User: The target is a bacterial HMA domain-containing protein.

Target sequence: MTKYTLVVDGMMCGMCESHVNDAVRKAFPVKKVTSSHSRKQTVVVAEEPIDEARLRQVIDATGYTVQSVSCEPYEKKGLFSWGK

Starting antibody Fv, numbered sequentially along its heavy (H:) and light (L:) chains: VH: EVQLVESGGGVVQPGRSLRLSCAASEFSSRVYFMHWVRQAPGKGLEWVALIMNLDGTKYYADSVKGRFTISRDNSKNTLYLQMNSLRAEDTAVYYCARDFGPSSSGNYYESVWGQGTTVTVSS VL: EIVMTQSPAFMSATPGDKVNISCKASQDIKGDLNWYQQKPGEAAIFIIQEAKKLQPGISPRFSGSGYGTDFTLTINNIESEDAAYYFCLQLKSYPLTFGGGTKVEIK

A model of the two together, with the target as the first chain:
Amino acid sequence: MTKYTLVVDGMMCGMCESHVNDAVRKAFPVKKVTSSHSRKQTVVVAEEPIDEARLRQVIDATGYTVQSVSCEPYEKKGLFSWGK
Amino acid sequence: EVQLVESGGGVVQPGRSLRLSCAASEFSSRVYFMHWVRQAPGKGLEWVALIMNLDGTKYYADSVKGRFTISRDNSKNTLYLQMNSLRAEDTAVYYCARDFGPSSSGNYYESVWGQGTTVTVSS
Amino acid sequence: EIVMTQSPAFMSATPGDKVNISCKASQDIKGDLNWYQQKPGEAAIFIIQEAKKLQPGISPRFSGSGYGTDFTLTINNIESEDAAYYFCLQLKSYPLTFGGGTKVEIK
């Protein structure tokens, strides 16, 4: 699985977060998407890699601004790895 | 300051239609939503419908879904609520509200409401 | 649907009082709660953003607190001009829902 962490500016409430999440779900077969306006962050987990340029375009089209995108391999943490 | 003026209210029979308008003194840029909120006589506020400014995504309360349509016309700086198949329980003062996104310098947003237009649905 | 329970529905206060108005959410809404003031015959005015942020131009006698499910609007040193109907609104998730409102009168 791949985890994408996006810095997103312009979200001001939970409805803004839902709007971004819905836009991502509509455009991509993601396993999970969450957004936080207080952290200026959207996190996307996908089974298969998705095109970062398309992901940015989808979110920018909502009117919020993607400032950066990073990605990393994603695995569910075990009990021992969660400890630090 | 942006001002909102609602119009189009009136007295109508059940099953009829009305279109409410909300005129704004200006539309501003990006990332805000506009919505309608109603208050029945002696009751609290009920959110009715919302439209996202940039992409036009719409949300409706279950009580009006399928009967009401929110829309806007950017060329006229006007928000609309098309109300079809009106029922007695739709009787209320209808408020238009706009939530502006953050200013270029701020982490605040503004929320502006109109003074309302009255809809009475009565036989 | 997130139910917002607002209390009291009505209160009478004396100038100089400290007044507390409560909104409780049926689910965790984090800080996604706004407060509004509506004076008789006027449009509603936005006073508190995201539970705690006092809006520009609103008297510092108003403050908001809370996170998660329990929220309070506080009016310190209440004045006759504060007579109004006060509402909370949750913006955490669809459908947006209001508290039942509090009518504040000043004696």

Reply: All structures and binding effects here are computed predictions, not measurements.

User: The first variant changes H:Arg30 to Asn, H:Met52 to Leu and L:Leu91 to Gln. What happens?

Reply: H:Arg30 has no stable contact, H:Met52 rests against target His19, and L:Leu91 touches target Cys13 while its backbone hydrogen-bonds to Gly14 and Met15. The variant ranks worse than the start, which remains the incumbent. No reliable complex emerges, though polar glutamine may be unsuited to lying against Cys13.

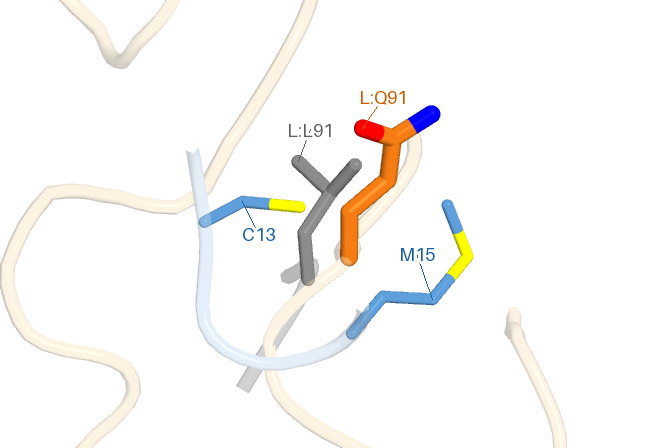
L:Leu91 to Gln near target Cys13 and Met15, with the old side chain gray, the new one orange and target residues blue. The close-ups each come from a single predicted structure, whose polar contacts are dashed; the discussion ignores those that don't recur across predictions.

User: What about H:Val31 to Thr, H:Tyr59 to Thr and L:Leu96 to Phe?

Reply: H:Val31 contacts target Gly63 and Tyr64, H:Tyr59 grazes His19 and Asp22, and L:Leu96 meets Met15. This combination is predicted to diminish binding. Its placement is uncertain, so crowding of Met15 by phenylalanine is only a guess.

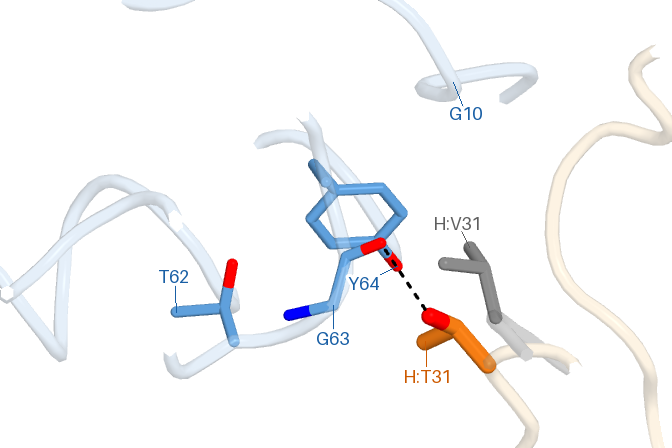
H:Val31 to Thr near target Thr62, Gly63 and Tyr64.

User: And H:Asp55 to Glu, H:Tyr109 to Phe and L:Ser93 to Pro?

Reply: H:Asp55 hydrogen-bonds to target His19, H:Tyr109 leans on Met12, and L:Ser93 brushes Met15. The variant ranks worse, without a dependable pose. Glutamate may overreach the histidine, or proline may distort CDR-L3.

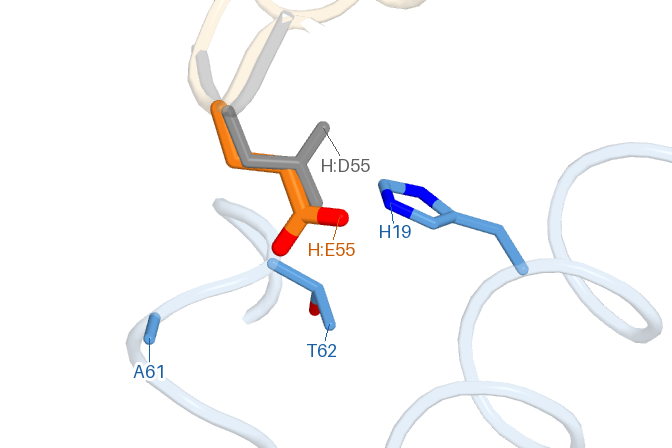
H:Asp55 to Glu near target His19, Ala61 and Thr62.

User: How do H:Tyr59 to Arg and L:Leu96 to Arg fare?

Reply: The tyrosine skims target His19 and Asp22, and the leucine lies against Met15. The pair is predicted to diminish binding and yields no trustworthy pose. Arginine could in principle pair with Asp22, but a charge beside nonpolar Met15 is probably costly.

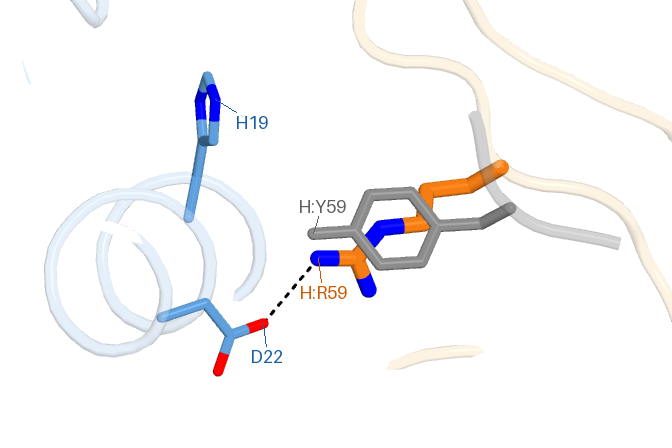
H:Tyr59 to Arg near target His19 and Asp22.

User: Suppose we change H:Arg30 to His, H:Tyr59 to His and H:Tyr108 to Ser?

Reply: Of these, only H:Tyr59 reaches the target, lightly, at His19 and Asp22. The ranking is about the same, and the incumbent stays. Neither histidine holds a contact and H:Ser108 just grazes target Met12, suggesting these positions contribute little here.

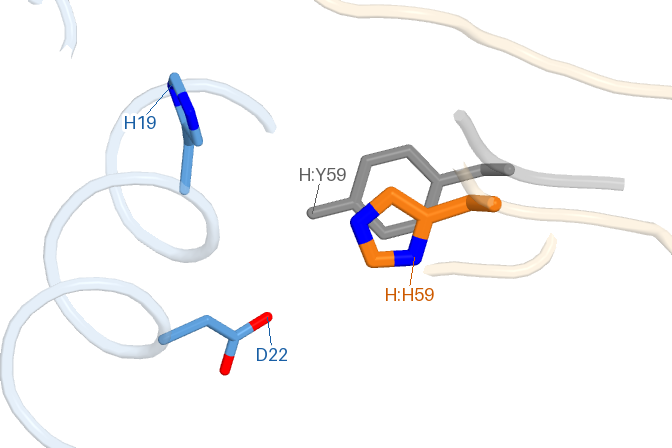
H:Tyr59 to His near target His19 and Asp22.

User: What of L:Asp32 to Glu, L:Glu50 to Asn and L:Tyr94 to Ser?

Reply: L:Asp32 touches target Cys13 and hydrogen-bonds to His37 and the Gly14 backbone. L:Glu50 also bonds to His37, and L:Tyr94 contacts Met15. Predicted binding is essentially unchanged, so the incumbent stands.

L:Glu32 keeps those interactions and packs against target His37, but nears the like-charged Glu17. L:Asn50 only brushes His37, while L:Ser94 still meets Met15. H:Thr57 and H:Tyr59 gain packing on target His19 and Met15, respectively. Gains and losses may cancel.

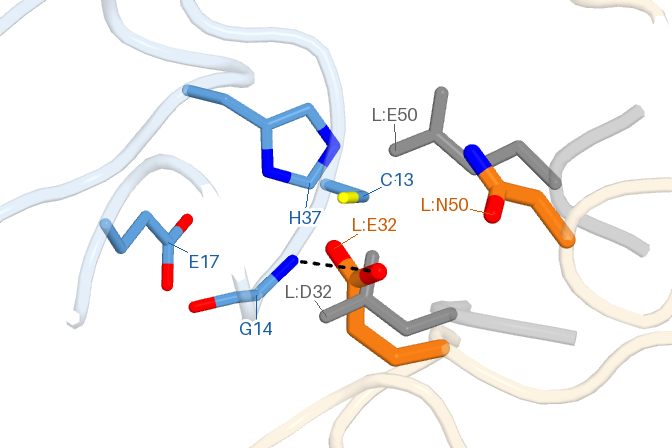
L:Asp32 to Glu and L:Glu50 to Asn near target Cys13, Gly14, Glu17 and His37.

User: How about H:Tyr108 to Asp, H:Tyr109 to Lys and L:Leu91 to Phe?

Reply: H:Tyr108 has no lasting contact, H:Tyr109 covers target Met12, and L:Leu91 sits along Cys13, Gly14 and Met15. This variant ranks worse and cannot be placed confidently. A charge near Met12 or extra bulk near Cys13 could be responsible.

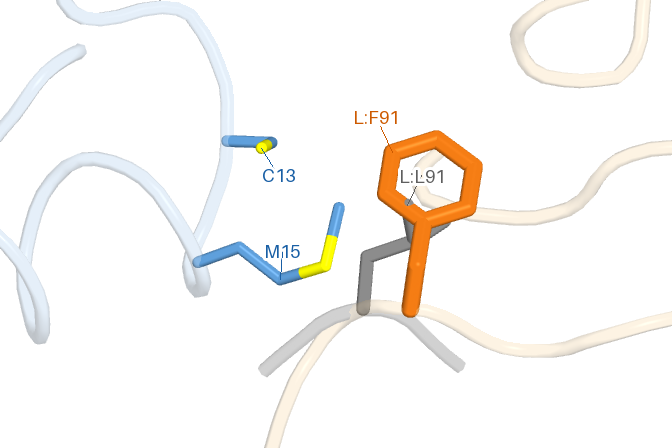
L:Leu91 to Phe near target Cys13 and Met15.

User: What comes of H:Met52 to Phe, H:Leu54 to Val and H:Glu110 to Ser?

Reply: H:Met52 contacts target His19, H:Leu54 contacts Gly63, and H:Glu110 has no steady partner. Together the substitutions are predicted to boost binding greatly, making this the new incumbent.

H:Phe52 keeps target His19, H:Val54 touches both Thr62 and Gly63, and H:Ser110 stays clear. H:Asp55 gains packing on target Thr62, H:Thr57 on His19 and L:Tyr94 on Ser18, although L:Asp32 loses its His37 hydrogen bond. A flat ring and a shorter branched side chain plausibly seat CDR-H2 more snugly, but no single substitution can be credited.

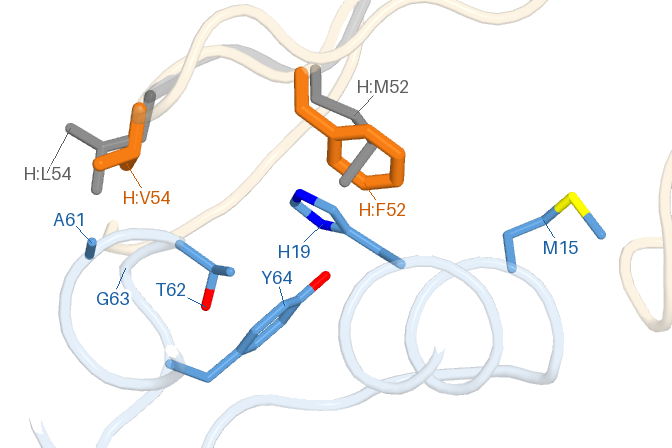
H:Leu54 to Val and H:Met52 to Phe near target Met15, His19, Thr62 and Gly63.

User: From there, what about H:Gly101 to Ser, L:Gly31 to Ala and L:Lys52 to Ser?

Reply: None of the three consistently touches the target. The variant ranks better and becomes the incumbent. The new residues make no stable contacts either, and L:Asp32 loses its packing on target Cys13, so contacts do not explain the gain. Replacing glycines might stiffen the loops.

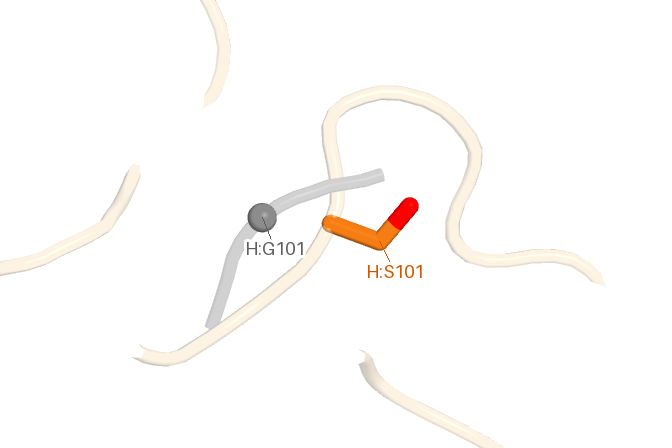
H:Gly101 to Ser, with no target residue close enough to be drawn.

User: And H:Tyr109 to Gly, L:Asp32 to Ile and L:Leu91 to Val?

Reply: H:Tyr109 rests on target Met12, L:Asp32 hydrogen-bonds to His37 in this incumbent's model, and L:Leu91 touches Cys13 and bonds backbone to backbone with Gly14. The variant ranks far worse. H:Gly109 loses target Met12, L:Ile32 touches Gly14 instead, and L:Val91 meets only Met15. New packing of L:Glu50 on target His37 apparently cannot offset the lost ring and hydrogen bonds.

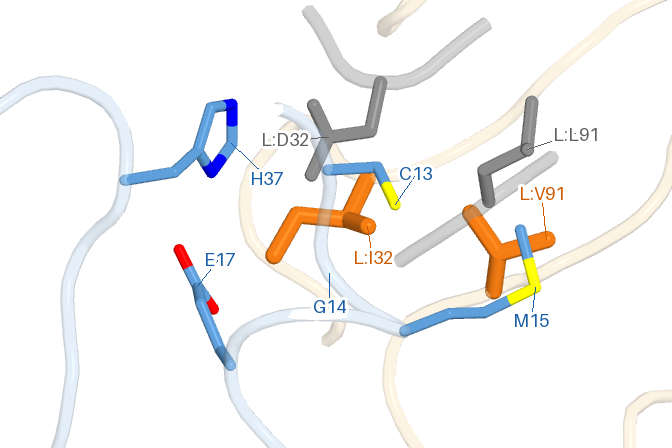
L:Leu91 to Val and L:Asp32 to Ile near target Cys13, Gly14, Met15 and His37.

User: What happens with H:Tyr59 to Leu, L:Asp32 to Asn and L:Leu91 to Tyr?

Reply: H:Tyr59 now hydrogen-bonds to target Asp22, L:Asp32 bonds to His37, and L:Leu91 adjoins Cys13 and Gly14. These changes are predicted to diminish binding sharply, leaving no reliable pose. Leucine cannot make the Asp22 bond, and tyrosine may be too large beside Cys13.

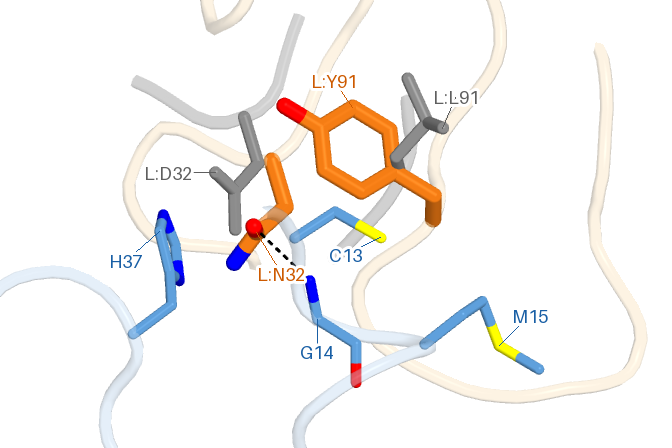
L:Leu91 to Tyr and L:Asp32 to Asn near target Cys13, Gly14, Met15 and His37.

User: How do H:Asp55 to Ser, L:Leu91 to Ile and L:Leu96 to Phe compare?

Reply: H:Asp55 bonds to target His19 and packs against it and Thr62. L:Leu91 lies along target Cys13 and Gly14, and L:Leu96 against Met15. The result ranks far worse. H:Ser55 keeps the hydrogen bond but loses the packing. L:Ile91 and L:Phe96 retain their contacts, and L:Ile91 adds a backbone bond to target Met15. The lost packing and charge may matter, as may shape differences that contacts alone miss.

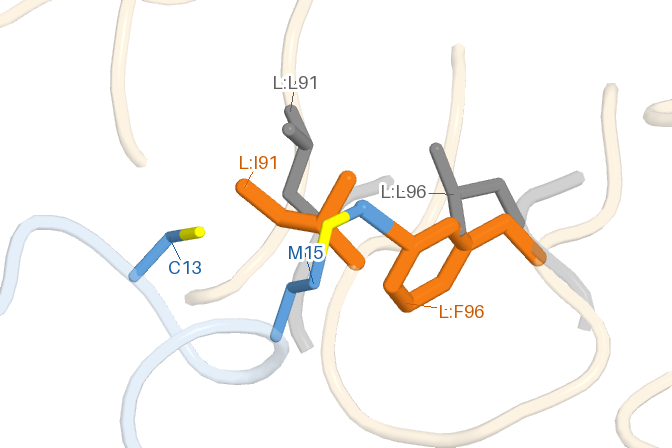
L:Leu91 to Ile and L:Leu96 to Phe near target Cys13 and Met15.

User: What about H:Phe52 to Ile, H:Tyr108 to Asn and H:Tyr109 to Val?

Reply: H:Phe52 spans target Met15, Cys16 and His19 in the incumbent, while H:Tyr108 grazes Met12 and H:Tyr109 rests on it. Predicted binding is greatly diminished.

H:Ile52 reaches only target His19, while H:Asn108 and H:Val109 keep their Met12 contacts. H:His35 and H:Asp99 pick up target Met15, but H:Asp55 loses Thr62 and L:Leu91 loses Cys13. The smaller side chains probably cannot replace broad aromatic faces.

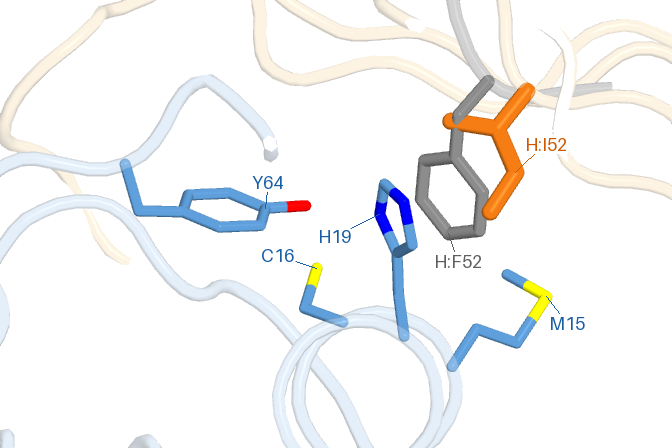
H:Phe52 to Ile near target Met15, Cys16 and His19.

User: And L:Tyr94 to Phe with L:Leu96 to Ile?

Reply: Both original residues contact target Met15, and the tyrosine also meets Ser18. This pair ranks better and takes over as incumbent. The contacts are unchanged, so the cause is unclear. Shedding a hydroxyl and shifting a branch may give the methionine a closer, more nonpolar fit.

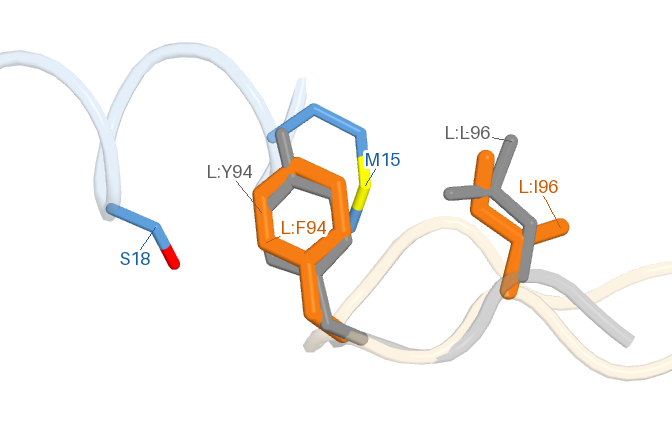
L:Tyr94 to Phe and L:Leu96 to Ile near target Met15 and Ser18.

User: What of H:Val54 to Gln, H:Asp55 to Gln and H:Phe100 to Trp?

Reply: H:Val54 touches target Thr62 and Gly63, H:Asp55 engages His19 and Thr62, and H:Phe100 brushes Met12. The variant ranks far worse. H:Gln54 keeps its contacts, H:Gln55 still bonds to target His19 but shifts its packing from there to Ala61, and H:Trp100 loses touch. Long, flexible glutamines may fit less well, and the acid beside the histidine is gone.

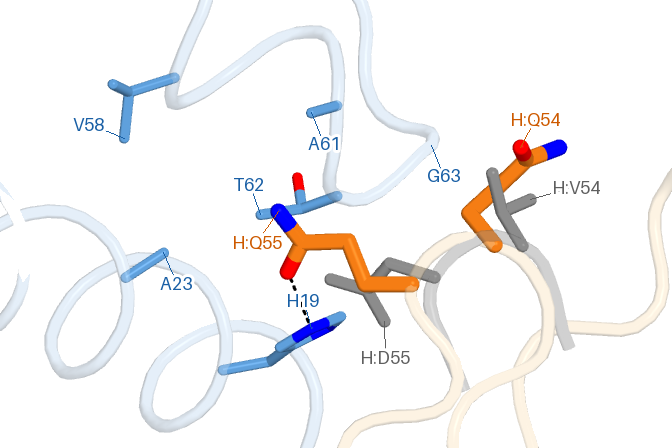
H:Asp55 to Gln and H:Val54 to Gln near target His19, Ala61, Thr62 and Gly63.

User: How about H:Phe33 to Trp, H:Asp55 to Ser and L:Ile96 to Ala?

Reply: H:Phe33 contacts target Met12, Cys13 and Met15, H:Asp55 engages His19 and Thr62, and L:Ile96 meets Met15. The combination is predicted to diminish binding markedly.

H:Trp33 trades both target methionines for Cys16, H:Ser55 keeps only its hydrogen bond, and L:Ala96 still touches Met15. H:Phe52 loses target Met15 and Cys16, and H:Val31 loses Tyr64. The larger ring may displace its neighbours, a cost that new bonds from L:Asp32 and L:Leu91 to the target's Gly14 and Met15 backbone seemingly cannot repay.

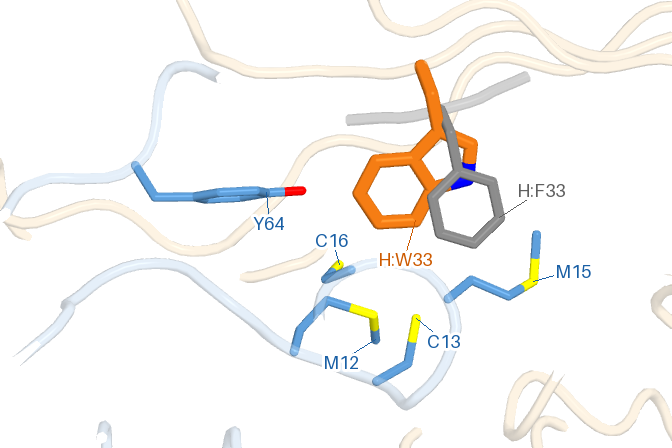
H:Phe33 to Trp near target Met12, Cys13, Met15 and Cys16.

User: Which design is best overall?

Reply: The incumbent carrying H:Phe52, H:Val54, H:Ser101, H:Ser110, L:Ala31, L:Ser52, L:Phe94 and L:Ile96. It ranks far better than the start, and its interface is confidently predicted.

Its sequence: VH: EVQLVESGGGVVQPGRSLRLSCAASEFSSRVYFMHWVRQAPGKGLEWVALIFNVDGTKYYADSVKGRFTISRDNSKNTLYLQMNSLRAEDTAVYYCARDFSPSSSGNYYSSVWGQGTTVTVSS VL: EIVMTQSPAFMSATPGDKVNISCKASQDIKADLNWYQQKPGEAAIFIIQEASKLQPGISPRFSGSGYGTDFTLTINNIESEDAAYYFCLQLKSFPITFGGGTKVEIK

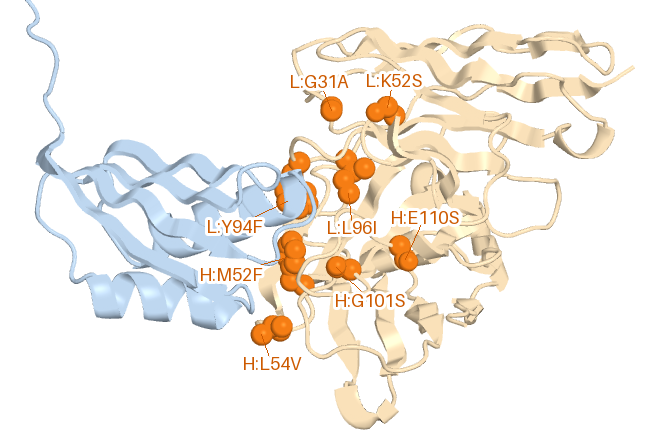
The final complex, with the target pale blue, the binder pale orange and side chains that differ from the start as orange spheres.

User: What does this target want from a binder?

Reply: The predictions favor a nonpolar enclosure for target Met15, built from rings at H:Phe33, H:Phe52 and L:Phe94 and aliphatic side chains at L:Leu91 and L:Ile96. L:Leu91 also touches target Cys13 and bonds to the Gly14 backbone. H:Phe33, H:Tyr109 and, in the final model, H:Ser101 cover target Met12, while compact H:Val31 and H:Val54 suit the stretch from Thr62 to Tyr64.

Polar partners complete the modelled interface: H:Asp55 for target His19, H:Tyr59 for Asp22, L:Glu50 for His37 and L:Lys92 in a salt bridge with Glu17.

Because substitutions come in groups, individual blame is uncertain. Still, every variant replacing H:Asp55, H:Tyr109 or L:Leu91 ranks worse. The predictions also disfavor charges at positions touching the target's methionines, an aliphatic residue in place of H:Phe52, tryptophan in place of H:Phe33, and either a ring or alanine in place of L:Ile96.